# Mutating a minibinder against a RepL domain protein

The target is the plasmid replication protein RepL domain-containing protein from Streptococcus thermophilus.

Target sequence: MSKYKRKLNIKWFATTKLGIEELAKNTDFSLTSSDFRLLFYLLSKIDEDNLATLPKQKDISTEINISVRKISEGLRRLHEAKIIVKSGKPKTYFINPAFVFTLEELKF

Starting minibinder: HHLNLDDLVFIAVYEDKGKLGYVIFDAGTGEQSIEITSEEAYEAVIENIDEKIEEYGKDRPELKRVFERIKKAYEEAWEAQQ

All structures and binding outcomes here were computed, and none came from an experiment.

## The first strand and its neighbours

The first mutant combined I11M and I24R. Binder Ile11 had made a backbone hydrogen bond with target Phe13, while binder Ile24 lay against target Phe40. Predicted binding strength stayed about the same, so the starting design remained the parent sequence. Met11 kept the bond and reached the target's Phe13, Thr15 and Phe40 with its side chain, and Arg24 still met Phe40. Contacts with target Ile20 and Phe108 were lost elsewhere, perhaps offsetting the gains.

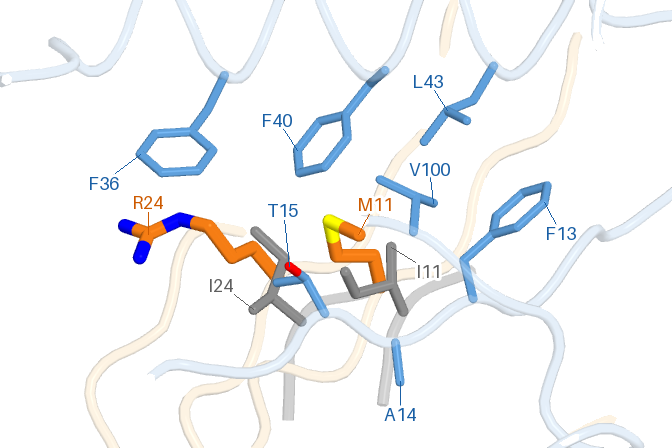
I11M and I24R near target Phe13, Thr15 and Phe40, with old side chains in gray, new ones in orange and target residues in blue. Each close-up shows one of several predicted models, with close polar atoms joined by dashes; a bond that most other predictions lack is treated as absent in the text.

N48V replaced a first-helix asparagine that touched target Ile10 and hydrogen-bonded to target Trp12. With it present, the binder's hold was predicted to stay level. Valine gave up the bond but kept Ile10 and reached target Lys5, plausibly an even trade.

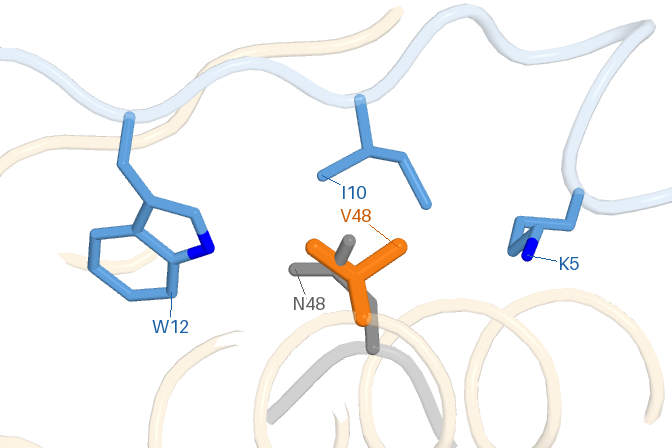
N48V with target Lys5, Ile10 and Trp12.

Next came A12P with Y56R. Binder Ala12, in the first strand, rested on target Trp12, and binder Tyr56, in the first helix, grazed target Leu103. The predicted effect was much weaker binding, and no reliable bound structure emerged. Proline lacks a backbone NH and fits strands poorly, which made it a suspect, though the arginine could also have contributed.

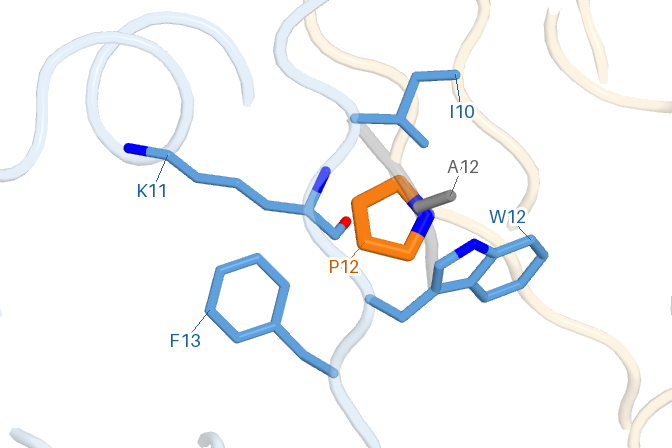
A12P overlaid on the parent's pose, with target Ile10, Lys11, Trp12 and Phe13.

F10R and D16K changed the same strand, where Phe10 contacted the target's Leu103 and Leu106, and Asp16 the target's Leu8. For this mutant, predicted binding fell sharply, and the binder could not be placed with confidence. Putting a charge against those leucines was probably costly, but the charge reversal at position 16 was never tested separately.

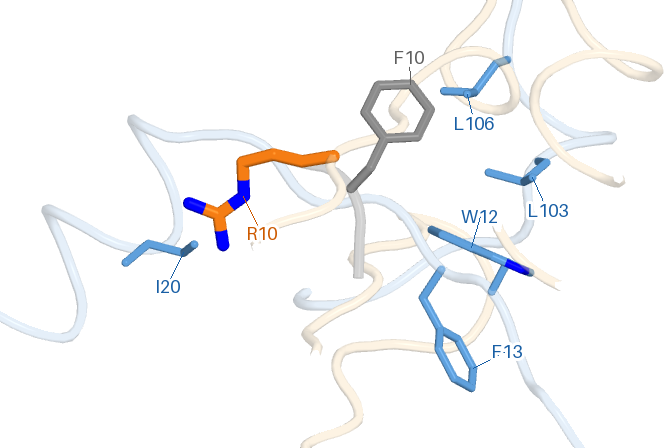
F10R overlaid on the parent's pose, with target Trp12, Leu103 and Leu106.

## The helices and the interface rim

V45Y and E62L altered one residue in each binder helix. Val45 had only brushed target Ile10, and Glu62 lay against target Phe108. With both in place, the modelled hold barely changed. Tyr45 spread over the target's Leu8, Ile10 and Trp12, while Leu62 hardly reached Phe108. Either the effects cancelled or neither mattered much.

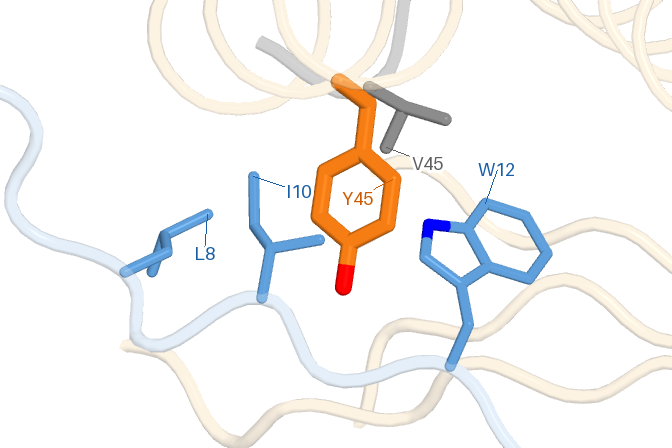
V45Y with target Leu8, Ile10 and Trp12.

Another mutant paired E15D with K17Y. Binder Glu15 sat near the like-charged target Glu63, and binder Lys17, in a loop, had no lasting contact. Binding was predicted to be neither stronger nor weaker. Asp15 formed a salt bridge with target Lys45 but stayed near Glu63, and Tyr17 touched and hydrogen-bonded to target Arg6. Such polar contacts may have gained little because water competes for them.

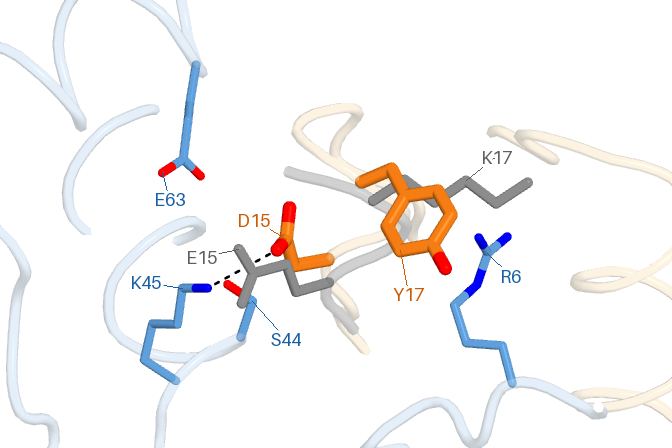
E15D and K17Y with target Arg6, Ser44, Lys45 and Glu63.

## The sheet around target Phe40

I24L swapped the second-strand isoleucine that lay against target Phe40 for its isomer. Predicted binding strength grew, and this mutant became the parent sequence. Leu24 still met Phe40, while binder Ile11 now rested against target Phe13 and binder Val13 against target Ser44. Moving the branch point away from the backbone may have let the sheet settle more snugly.

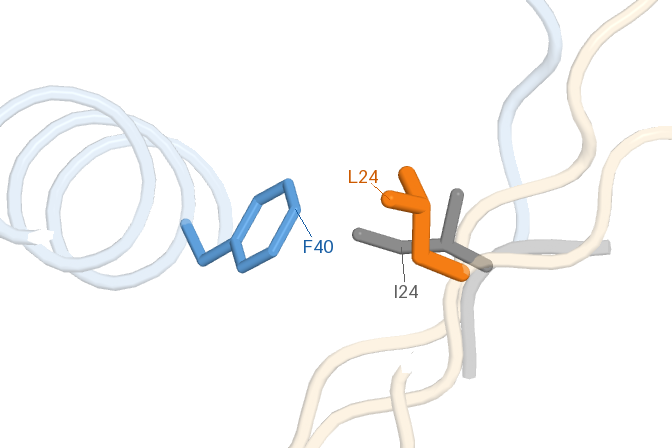
I24L with target Phe40.

D7H was tried with K19Y. Binder Asp7, just before the first strand, shared a backbone hydrogen bond with target Lys17, and binder Lys19, in the second strand, skimmed target Glu63. The hold was predicted to loosen greatly, leaving no trustworthy complex to inspect. Each mutation removed a charge opposite to that of its target neighbour, which might have mattered, but the cause remained unresolved.

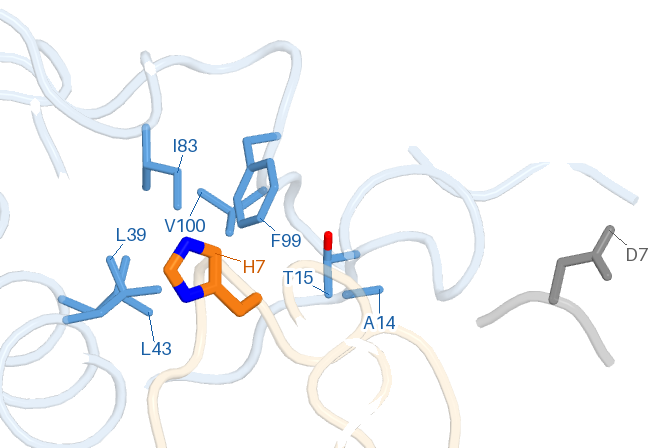
D7H overlaid on the parent's pose, with target Ala14, Thr15 and Val100.

I11M then returned on its own. In this parent sequence, Ile11 touched the target's Phe13 and Phe40 as well as making its backbone bond. The expected effect was weaker binding, so isoleucine stayed. Met11 gained target Thr15 but lost Phe40, a contact it had made in the roughly neutral mutant with Arg24. The flexible methionine seemed to depend on its neighbours for a good fit.

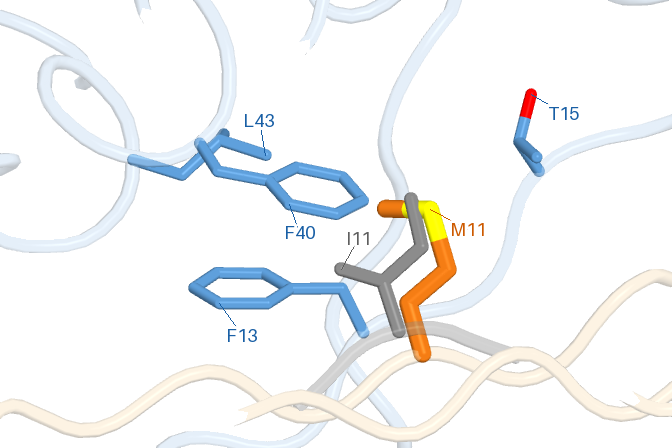
I11M with target Phe13, Thr15, Phe40 and Leu43.

## Both faces of the sheet and the first helix

N48S shortened the binder residue that touched target Ile10 and hydrogen-bonded to target Trp12. For this mutant, computed binding strength shrank, and it was set aside. Serine preserved both interactions, so its own contacts did not explain the drop. Farther away, binder Ile11 lost target Phe40 and binder Val13 lost target Ser44, suggesting a small shift in the pose.

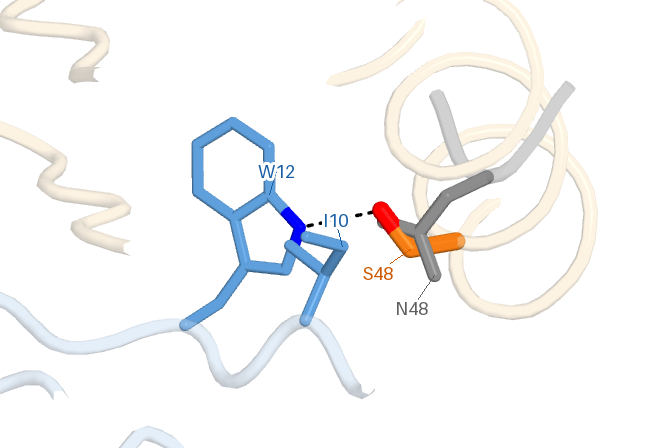
N48S with target Ile10 and Trp12.

A12V and K52M both concerned target Trp12, which binder Ala12 touched from the strand and binder Lys52 from the helix. Lys52 also reached target Leu103. With the pair present, the hold was predicted to tighten, and both were carried into a new parent sequence. The new residues kept the same partners, and binder Ile11 gained target Leu43. Valine suits strands, and methionine offers lysine's reach without its charge, so either could have improved this greasy patch.

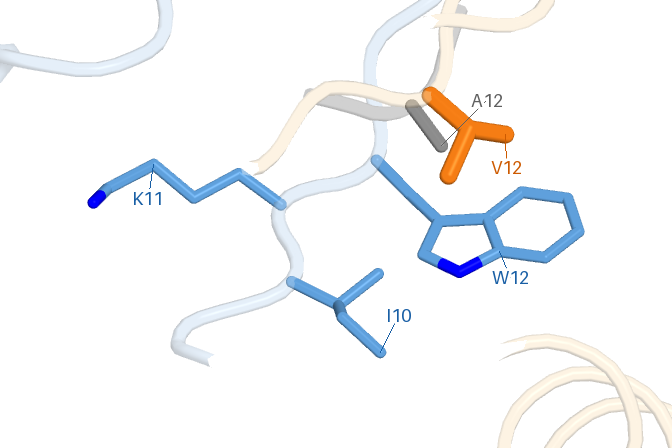
A12V with target Ile10, Lys11 and Trp12.

E79K reversed a charge near the end of the binder's second helix, where Glu79 had no regular contact with the target. The expected effect on binding was negligible, and the mutation was not kept. Lys79 found no partner either, consistent with its distance from the interface.

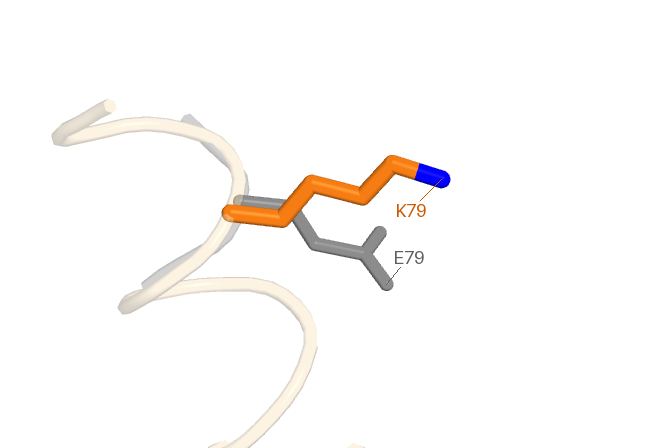
E79K, with no target residue near enough to draw.

I11H was combined with M52A. By now binder Ile11 contacted the target's Phe13, Phe40 and Leu43, while binder Met52 spanned the target's Trp12 and Leu103. Predicted binding strength dropped steeply. His11 hydrogen-bonded to target Thr15 but left Phe40 and Leu43, and Ala52 no longer reached Leu103. Nonpolar contact was lost at both sites, and either loss might have been responsible.

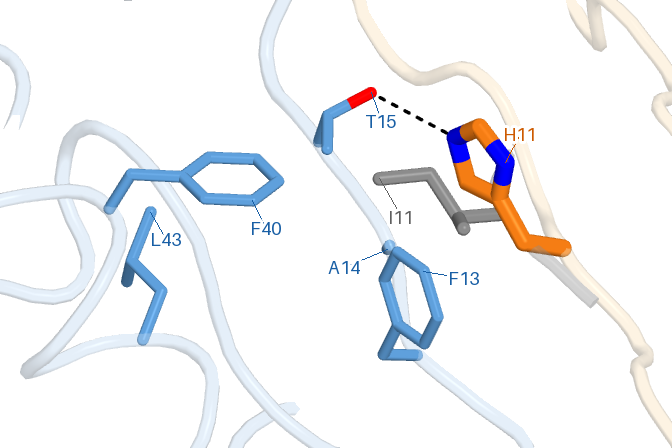
I11H with target Phe13, Thr15, Phe40 and Leu43.

I11F came with N48D, changing that same isoleucine and the binder asparagine that met the target's Ile10 and Trp12. With both present, the modelled hold loosened greatly. Phe11 kept the old partners and added the target's Ala14, Thr15 and Val100, while Asp48 kept the Trp12 bond but lost Ile10. The ring may have crowded the site, or the new charge may have been poorly tolerated beside nonpolar residues.

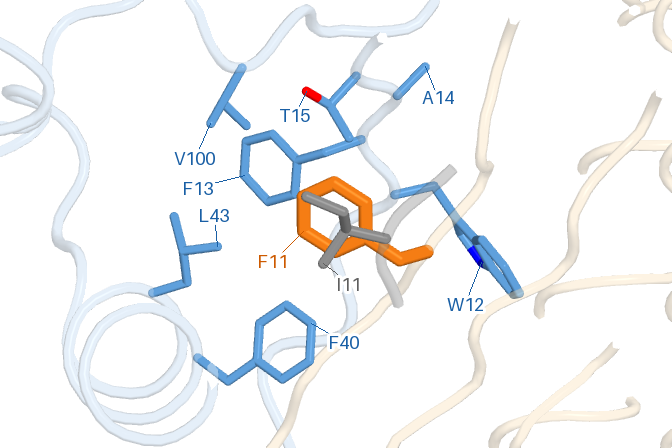
I11F with target Phe13, Phe40, Leu43 and Val100.

## Strand position 13 and the helix surfaces

V13F enlarged a binder valine that made a backbone hydrogen bond with target Lys11 and nestled against the target's Phe40, Leu43 and Ser44. The computed effect was much weaker binding. Phe13 of the binder retained these contacts and added the side chains of target Lys11 and Phe13. However, binder Ile11 lost target Leu43, binder Leu20 lost target Tyr41, and the salt bridge from binder Glu15 to target Lys45 disappeared. The ring was probably too large and displaced its neighbours.

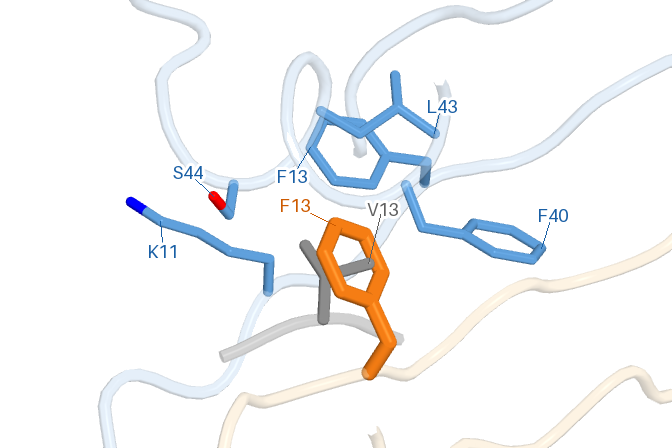
V13F with target Lys11, Phe13, Phe40, Leu43 and Ser44.

Y56H replaced the binder tyrosine that now leaned on target Leu103. For this mutant, predicted binding persisted at about the parent's level. His56 had no consistent target contact, suggesting that the tyrosine contributed little in this background.

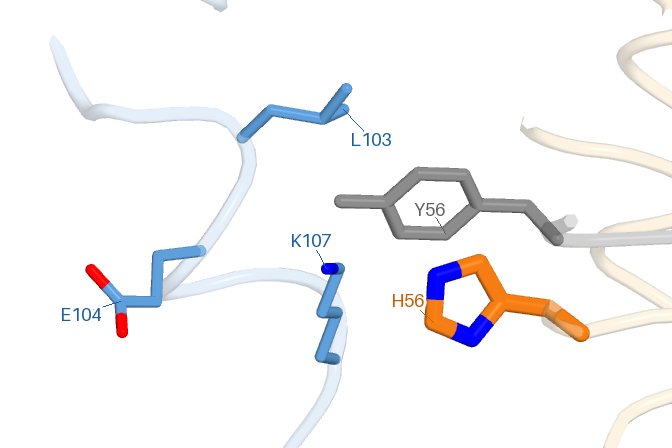
Y56H with target Leu103, Glu104 and Lys107.

V13Y was paired with I49L. Binder Val13 sat against the target's Phe40, Leu43 and Ser44, and binder Ile49 against target Trp12. The hold was predicted to be far looser. Tyr13 added hydrogen bonds to the backbone of Leu43 and Ser44, and Leu49 still touched Trp12. Given the V13F result, aromatic bulk was the likelier cause, although I49L was not tested alone.

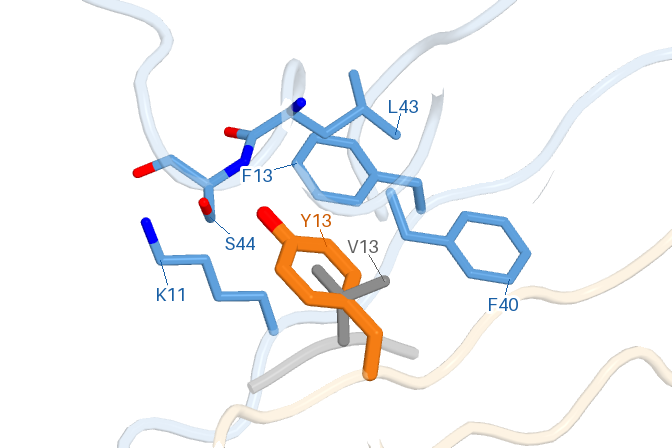
V13Y with target Lys11, Phe13, Phe40, Leu43 and Ser44.

E43K changed a glutamate in the binder's first helix that had no stable target partner. The computed effect on binding was close to nil, and the parent sequence was retained. Lys43 also stayed out of contact, which probably explained the tolerance.

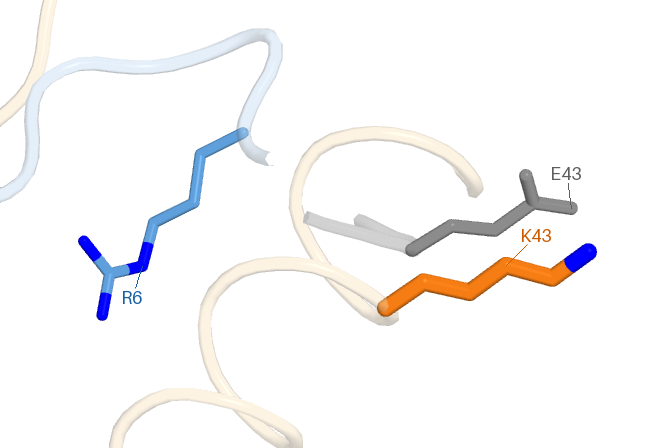
E43K with target Arg6.

N48S and E79K were then tried together. Binder Asn48 still touched target Ile10 and bonded to target Trp12, while binder Glu79 touched nothing on the target. For this mutant, predicted binding strength grew, and both mutations were kept. Ser48 preserved its interactions and Lys79 remained free. Binder Ala44 gained the target's Arg6 and Ile10, and binder Ile11 gained target Thr15.

The contacts did not fully explain this result. E79K alone had been neutral, and N48S had weakened predicted binding before Val12 and Met52 arrived. Serine's effect may have depended on those neighbours around Trp12, or on the pairing with Lys79.

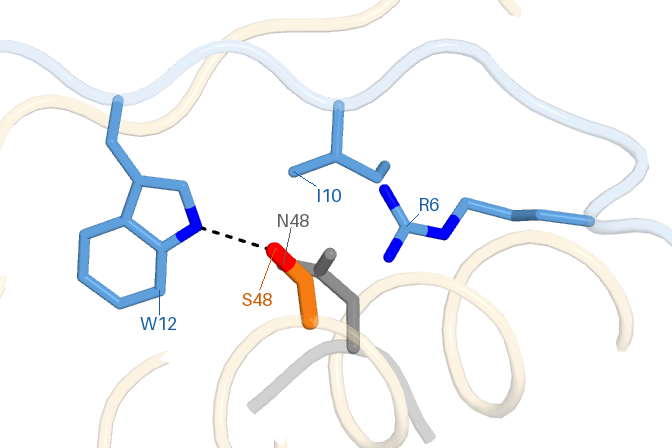
N48S with target Arg6, Ile10 and Trp12.

## The whole interface

That last mutant was the best design overall. It carried A12V, I24L, N48S, K52M and E79K, had a confidently modelled interface, and was predicted to bind far better than the starting design.

Final minibinder: HHLNLDDLVFIVVYEDKGKLGYVLFDAGTGEQSIEITSEEAYEAVIESIDEMIEEYGKDRPELKRVFERIKKAYEEAWKAQQ

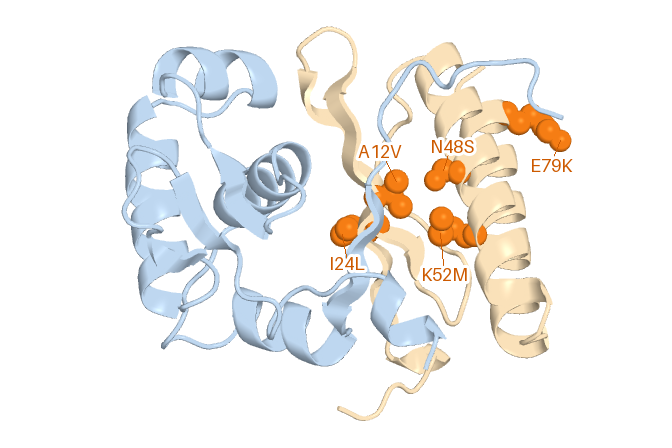
The final complex, with the target in pale blue, the binder in pale orange and side chains that differ from the start as orange spheres.

The predictions favored a binder strand paired with the target's own, with binder residues 7, 9, 11 and 13 making backbone hydrogen bonds to the target's Lys17, Thr15, Phe13 and Lys11, respectively. On one face, the patch around target Phe40 and Leu43 suited medium-sized aliphatic side chains, namely binder Ile11, Val13 and Leu24. On the other, target Trp12 was covered by the binder's nonpolar Phe10, Val12, Ile49, Met52 and Phe67, with Phe10 also reaching the target's Leu103 and Leu106. Binder position 48 accepted small uncharged residues, with the preference depending on the rest of the sequence.

The clearest thing to avoid was an aromatic ring at binder position 13. Proline at 12, arginine at 10, rings at 11, aspartate at 48, alanine at 52 and the D7H and K19Y pair were also suspect, though each appeared only in a double mutant. Extra polar contacts at the rim and lone charge reversals on the outer helices brought no clear predicted gain. Overall, the predictions favored an intact strand pairing and nonpolar side chains sized to fit, even where larger ones touched more of the target.